Side-chain swaps in an antibody Fv against 7,8-dihydroneopterin aldolase

The target was 7,8-dihydroneopterin aldolase, a folate biosynthesis enzyme, from a bacterium of the Terrabacteria group. The site was a largely helical surface with adjoining loops and the C-terminal tail, mixing charged residues with small hydrophobic patches.

Target sequence: MDGDVHDRIILEGMVFHGRHGVLPAERELGQPFIVDVELRLDLRPAGLSDDLAQTVDYGEVHRLAKQVVEGEPAGLTETVAERIASATLEEHPLVEVVRVKVKKPNVRLDDTVLDGSAVEILRRRP

Starting Fv: VH: EVKLVESGPELKKPGETVKISCKASGFSLTDFKMNWVKQAPGKGLKWMGWIYALLNKTTYADDFKGRFAFSLETSASTAYLQINNLKNEDTATYFCARRAYNELGMAYWGQGTTLTVSS VL: DIVMTQAPATLSVTPGDRVSLSCRASQSIKRFLYWYQQKSHESPRLLLKYTSRSTSGIPSRFSGSGSGSDFTLTINSVEPEDVGMYYCQNQLSKKRTFGGGTKLEIK

Modelled complex:
Amino acid sequence: MDGDVHDRIILEGMVFHGRHGVLPAERELGQPFIVDVELRLDLRPAGLSDDLAQTVDYGEVHRLAKQVVEGEPAGLTETVAERIASATLEEHPLVEVVRVKVKKPNVRLDDTVLDGSAVEILRRRP
Amino acid sequence: EVKLVESGPELKKPGETVKISCKASGFSLTDFKMNWVKQAPGKGLKWMGWIYALLNKTTYADDFKGRFAFSLETSASTAYLQINNLKNEDTATYFCARRAYNELGMAYWGQGTTLTVSS
Amino acid sequence: DIVMTQAPATLSVTPGDRVSLSCRASQSIKRFLYWYQQKSHESPRLLLKYTSRSTSGIPSRFSGSGSGSDFTLTINSVEPEDVGMYYCQNQLSKKRTFGGGTKLEIK
Repeated sequence: MDGDVHDRIILEGMVFHGRHGVLPAERELGQPFIVDVELRLDLRPAGLSDDLAQTVDYGEVHRLAKQVVEGEPAGLTETVAERIASATLEEHPLVEVVRVKVKKPNVRLDDTVLDGSAVEILRRRP
Repeated sequence: EVKLVESGPELKKPGETVKISCKASGFSLTDFKMNWVKQAPGKGLKWMGWIYALLNKTTYADDFKGRFAFSLETSASTAYLQINNLKNEDTATYFCARRAYNELGMAYWGQGTTLTVSS
Repeated sequence: DIVMTQAPATLSVTPGDRVSLSCRASQSIKRFLYWYQQKSHESPRLLLKYTSRSTSGIPSRFSGSGSGSDFTLTINSVEPEDVGMYYCQNQLSKKRTFGGGTKLEIK
């Protein structure tokens, strides 16, 4: 059963500075975004062979996440997450499922300060 | 509705330059690789490479390194294929193509631009 | 580079025939093999994805099989509208090479 071990490659807590948001201050000044990416794929072939071609280079996943967050601004955090997920699936055929979480750690709603707000999505090939 | 509309037929002489356009609608060019595919008359499909604005990356197949350049004008929602120093063997139909959502295969195709290079 | 080899080059059939088109990769592409159909004077159309998965609007008579380096497209009962070129494409490697194609024609 493909999901028996639920093999994953996990990149947690990647901090990038981006200008995503609908507010002028967000677009002009930017803010930190904390990104988690979880890749689900069968890791046994790589583990048994010690062959890089049988796995996903997480350095490449880090670079694509960085490029998306630091690149062209989006209005919605959902869009940022979607872009990272879609690029991951397209660039890395071996990935069966990708989970992306994008957090704005510095959020204030009116007079309430939050520990942040986040969107988290799970995407697979249709 | 996703659509890719390519520029019209081109007739050129060897040594000239051509710039073929692919106007996209129904999606942002930023979010998808734009692939280019060559098909010489009576021949099969030949993948040329892609450009991907989201990741600021461009890839060319080995046979298309040098005289061929992909570019984007995102404000005009248009992808371009430029071929410099045209040769007779560049005579072909050129397609732009895009994948479906989270799919690897190329699901959306332009109608093709026919290029004829002759002295 | 992964070379994709298709056979036969031309396949002449009678409507109703069951036919198989071969695609071979020069090295393993696991199941990352995609099939396209191109009718005369048309753009290519994605037919099957990931070796065997159908796409929306594709008749059930089209099926795919294989893994590693040997793949087959099967048309269970050929119809006159199936005339055209069929291409396989690798999607595992950076270079997304196509096979040379198989022409399907009616006798």

All structures and effects here came from comparing computed predictions, and none was measured. Binder residues are marked VH or VL and numbered sequentially along each chain.

In the starting design, the first reference, VH Leu54 and Leu55 lay against the target's helices, amid salt bridges from VH Asp31 to target Arg83, VH Arg99 to target Glu90, and VH Lys33 and Lys57 to target Glu91. VH Leu104, VL Phe32 and VL Leu92 gathered around target Pro93.

The VH Glu103Asp variant was predicted to bind worse than the reference. Either acid in this CDR-H3 position only grazed target Pro126, but the neighbours changed. VH Tyr101 lost its packing on target Glu82 and its hydrogen bond to Arg123, while VH Asn102 traded a hydrogen bond to target Ser86 for contact with Pro126. The shorter side chain may have unsettled the loop.

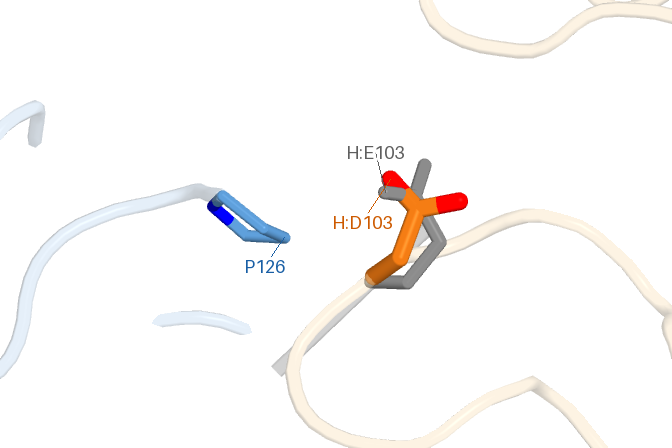
VH Glu103Asp near target Pro126, with the old side chain gray, the new one orange and target residues blue. Dashes in these pictures mark polar contacts in a single prediction; the description keeps to bonds found in a majority of the models.

After VH Leu55Arg, the binder showed a large loss in predicted affinity. This CDR-H2 leucine had rested against target Leu64, Gln67 and Glu91, whereas the arginine variant could not be placed reliably. A long, charged side chain probably suited this partly hydrophobic spot poorly, even with an acid nearby.

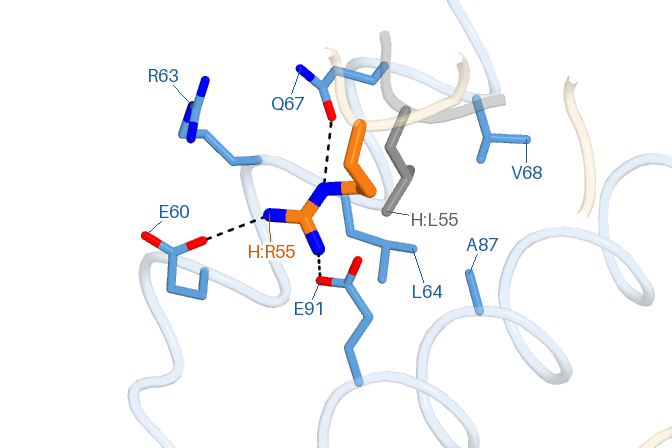
VH Leu55Arg with target residues including Leu64, Gln67 and Glu91.

VH Leu54Asp was expected to lower affinity sharply. Leucine had covered target Val68 and Arg83, and with aspartate no dependable binding arrangement emerged. Although aspartate can pair with arginine, burying a carboxylate beside valine was presumably too costly.

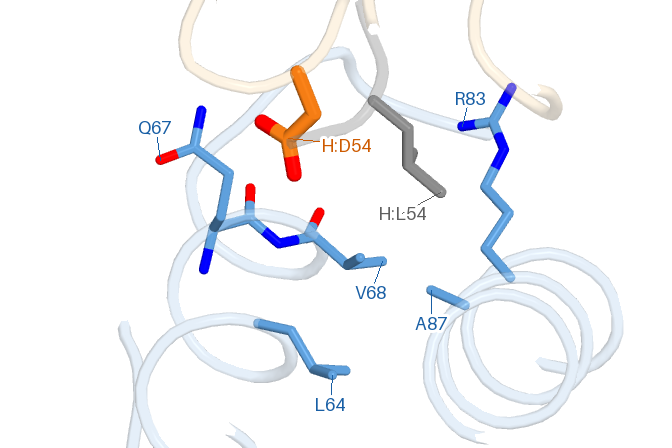
VH Leu54Asp laid onto the earlier design's pose, with target Leu64, Gln67, Val68, Arg83 and Ala87.

The prediction classed VL Phe32His as strongly affinity-reducing. The CDR-L1 phenylalanine had spanned target Pro93 and Leu94. Histidine stayed on Pro93 and hydrogen-bonded to its backbone but let go of Leu94. That bond and new contacts from VH apparently could not replace the hydrophobic cover.

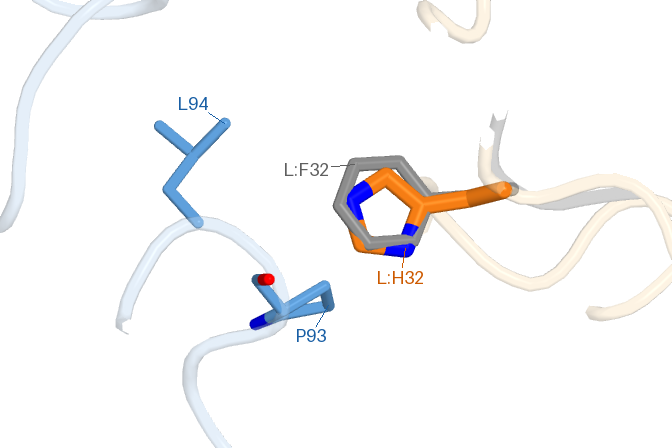
VL Phe32His beside target Pro93 and Leu94.

The VH Thr30Ile variant was predicted to bind better and became the reference. Threonine had made no lasting contact from CDR-H1, while isoleucine leaned on target Glu72, plausibly adding nonpolar contact along the glutamate's carbon chain.

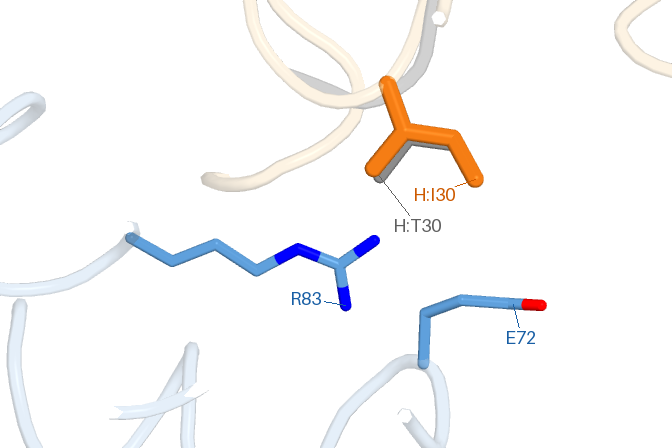
VH Thr30Ile with target Glu72 and Arg83.

After VH Phe32Asp, predicted affinity was about level with the reference, and the swap was not kept. Phenylalanine had no stable contact, and aspartate brought a negative charge close to target Glu90. VH Ile30 left target Glu72, but VH Tyr52 met target Ala87 and Glu91, and VH Arg99 hydrogen-bonded to the target's Ser86 backbone. Gains and penalties may have cancelled.

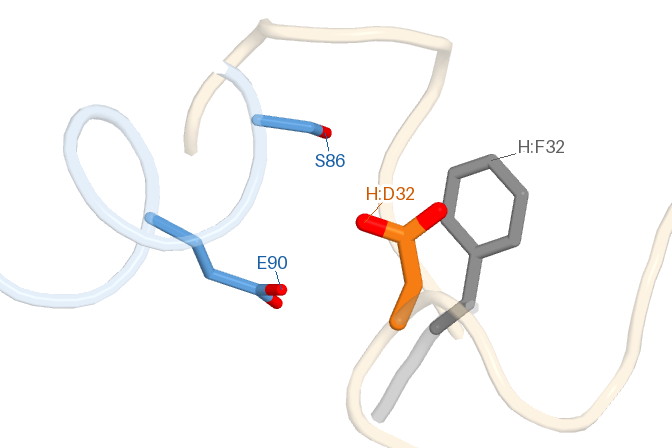
VH Phe32Asp with target Ser86 and Glu90.

VH Glu103Ile was expected to lower affinity. Glutamate had no persistent partner in this reference, and isoleucine added packing against target Pro126, so the contacts did not explain the loss. With aspartate also unfavourable, glutamate's length and charge may both have mattered.

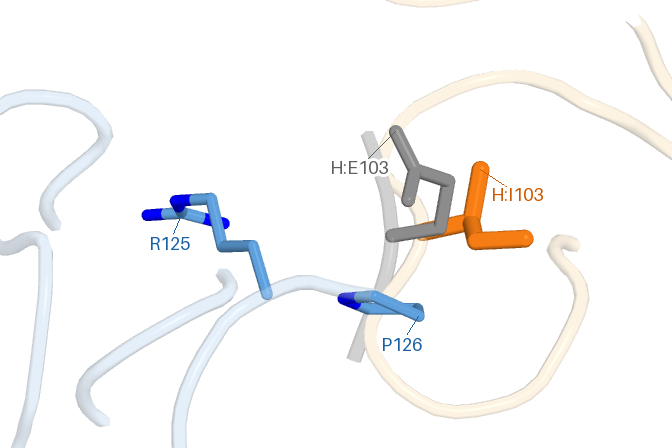
VH Glu103Ile near target Arg125 and Pro126.

VH Tyr101His was classed as affinity-neutral in the prediction, and tyrosine stayed. Histidine preserved the packing and hydrogen bond with target Glu82 but dropped the bond to Arg123, suggesting that the latter contributed little.

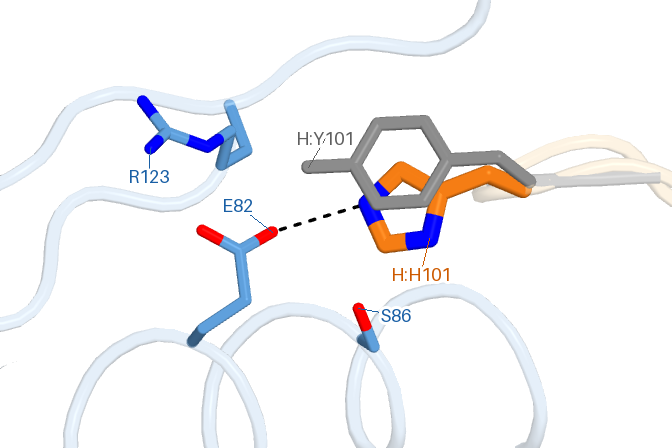
VH Tyr101His with target Glu82, Ser86 and Arg123.

The VH Leu104Val variant was predicted to bind worse. Leucine had touched target Glu90, Pro93 and Arg125, and valine retained only Glu90. It was probably too short to span the patch, and a new contact between VH Tyr52 and target Ala87 did not compensate.

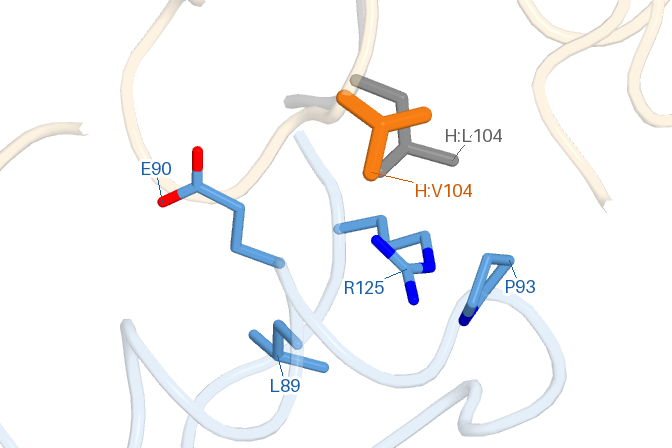
VH Leu104Val with target Leu89, Glu90, Pro93 and Arg125.

After VH Leu104Met, the binder also lost predicted affinity. Methionine reached target Pro93 and Arg125 but gave up Glu90. Taken with valine, this suggested that leucine's branched shape mattered along with its reach.

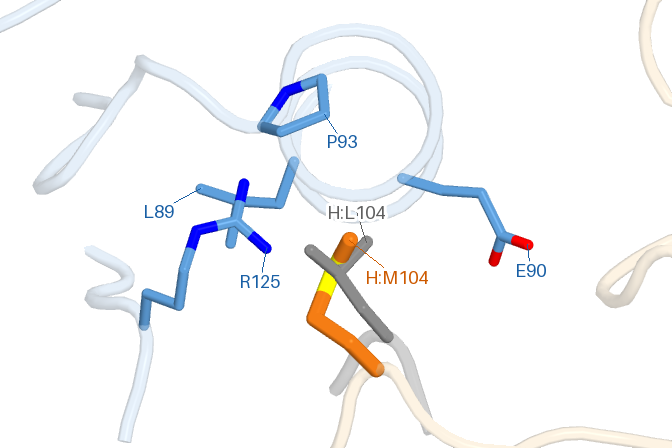
VH Leu104Met with target Leu89, Glu90, Pro93 and Arg125.

VH Tyr101Trp was expected to reduce affinity. Like histidine, tryptophan held target Glu82 and lost Arg123, but now VH Asn102 also came away from target Ser86 and Leu89. The bulkier ring may have displaced its neighbour, at a cost that new contacts from VH Asn102 and VL Arg53 to target Pro126 did not repay.

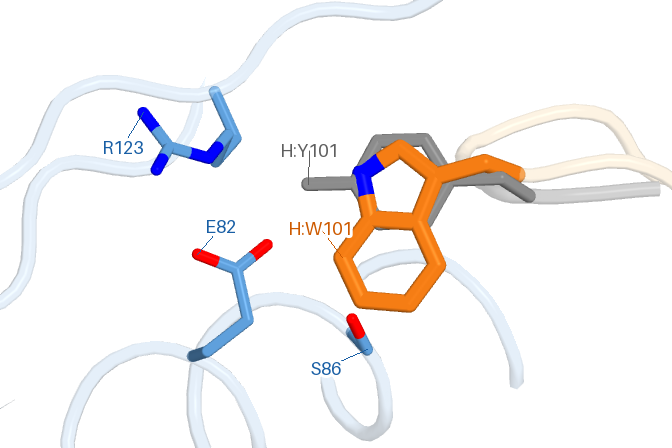
VH Tyr101Trp with target Glu82, Ser86 and Arg123.

The prediction classed VH Tyr101Lys as affinity-enhancing, and it joined VH Thr30Ile in the reference. Lysine gave up target Arg123 but still lay along Glu82, now forming a salt bridge with it and a hydrogen bond to Ser86. A flexible cation seemed to suit this acid better than any ring tried. Other shifts may have contributed: VL Lys94 paired with target Glu60, VH Tyr52 met target Ala87, and the VH Asn102 backbone bonded to target Arg125, although VH Leu104 left target Glu90.

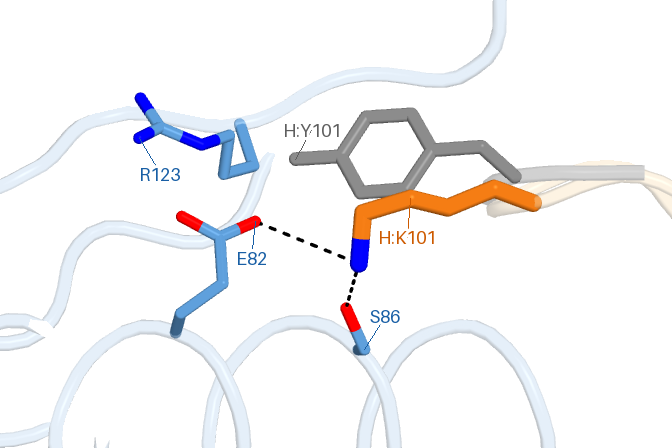
VH Tyr101Lys with target Glu82, Ser86 and Arg123.

The VL Arg96Tyr variant was predicted to bind better and was carried forward too. Both side chains merely brushed target Glu90 from CDR-L3, and VH Ile30 lost its contact with target Glu72. The contacts left this gain unexplained.

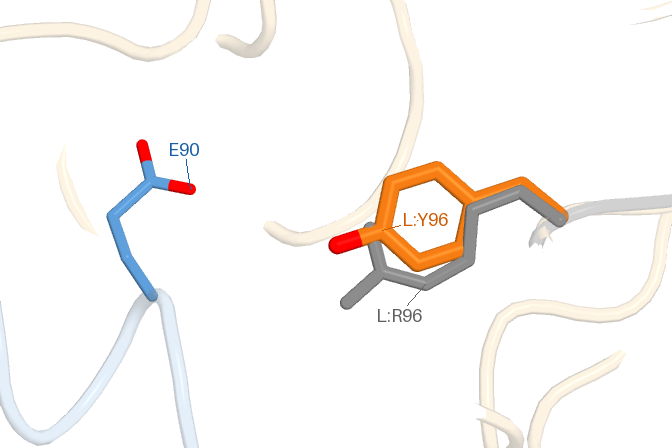
VL Arg96Tyr near target Glu90.

After VH Asn56Arg, computed affinity roughly matched the reference, which kept its asparagine. Asparagine had skimmed target Gln67, and arginine only skimmed Gln67 and Gly71, finding no charged partner. A new backbone hydrogen bond from VH Leu55 to target Gln67 brought no evident benefit.

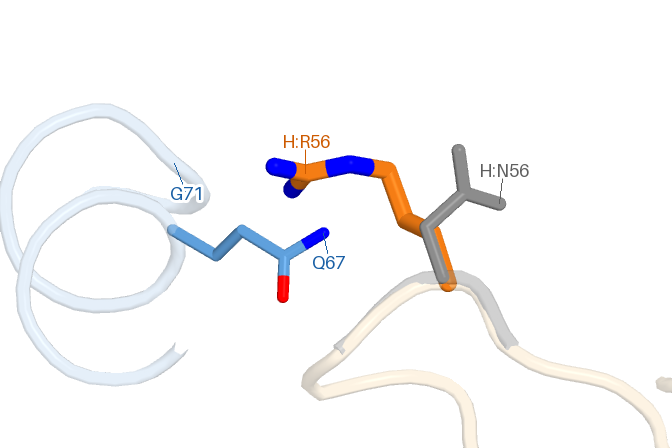
VH Asn56Arg near target Gln67 and Gly71.

VL Phe32Arg was expected to lower affinity greatly. Like histidine, arginine kept target Pro93, bonded to its backbone and lost Leu94. It also put positive charge near target Arg125. Contacts gained by VH Ile30 and VL Arg53 did not rescue it, and both polar replacements pointed to a need for hydrophobic cover over target Leu94.

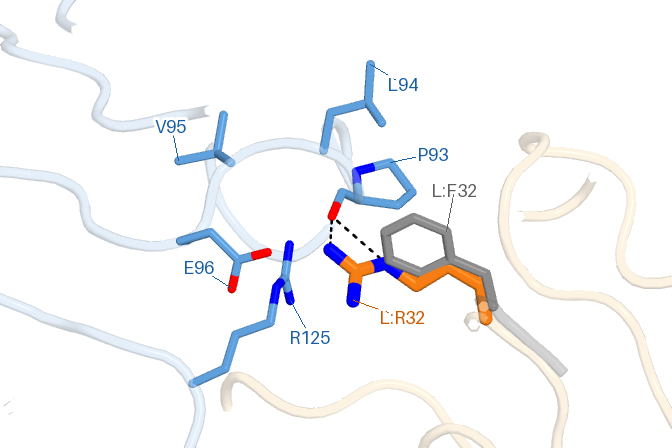
VL Phe32Arg with target residues including Pro93, Leu94 and Arg125.

VH Tyr52Gly was classed as affinity-reducing in the prediction. The ring had lain across target Ala87, Glu90 and Glu91, and glycine held none of them. VH Leu55 also lost target Ala87 and VH Lys57 its salt bridge to target Glu91, despite some contacts gained elsewhere. The tyrosine probably both covered the helix and braced its CDR-H2 neighbours.

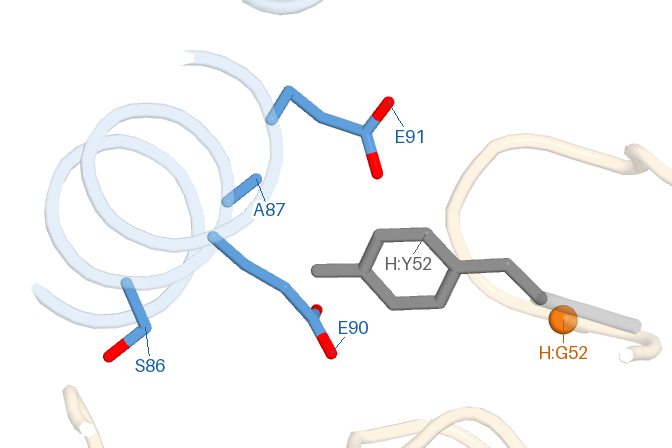
VH Tyr52Gly with target Ser86, Ala87, Glu90 and Glu91.

The best design overall carried VH Thr30Ile/Tyr101Lys and VL Arg96Tyr. It was predicted to bind far better than the start, with a confidently modelled interface.

Final Fv: VH: EVKLVESGPELKKPGETVKISCKASGFSLIDFKMNWVKQAPGKGLKWMGWIYALLNKTTYADDFKGRFAFSLETSASTAYLQINNLKNEDTATYFCARRAKNELGMAYWGQGTTLTVSS VL: DIVMTQAPATLSVTPGDRVSLSCRASQSIKRFLYWYQQKSHESPRLLLKYTSRSTSGIPSRFSGSGSGSDFTLTINSVEPEDVGMYYCQNQLSKKYTFGGGTKLEIK

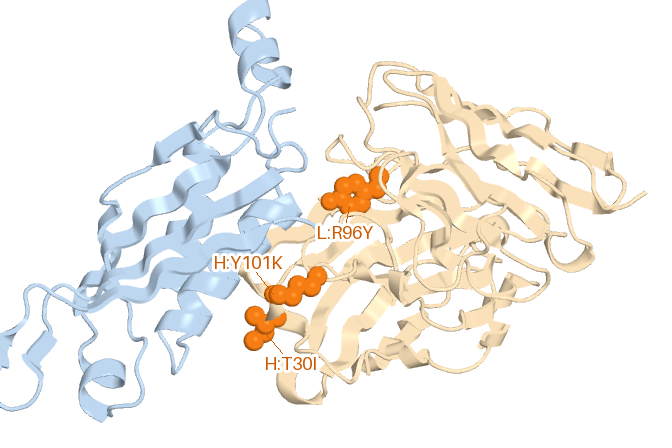
The whole final complex, with the target pale blue, the binder pale orange and side chains that differ from the start as orange spheres.

The predictions favoured hydrophobic cover in two places: VH Leu54, Leu55 and the Tyr52 ring over the target's helices around Leu64, Val68 and Ala87, and VL Phe32 with VH Leu104 around target Pro93 and Leu94. They also favoured lysine at VH 101, facing target Glu82 and Ser86. The salt bridges to target Arg83, Glu90 and Glu91 persisted in the final model, though no swap tested them directly. Isoleucine at VH 30, glutamate at VH 103 and tyrosine at VL 96 were preferred for reasons the final contacts did not settle. The predictions argued most strongly against charge at VH 54 or 55 and polar replacements at VL 32, even ones offering a new hydrogen bond. They also disfavoured removing the VH 52 ring, enlarging VH 101 to tryptophan, and exchanging VH Leu104 for valine or methionine.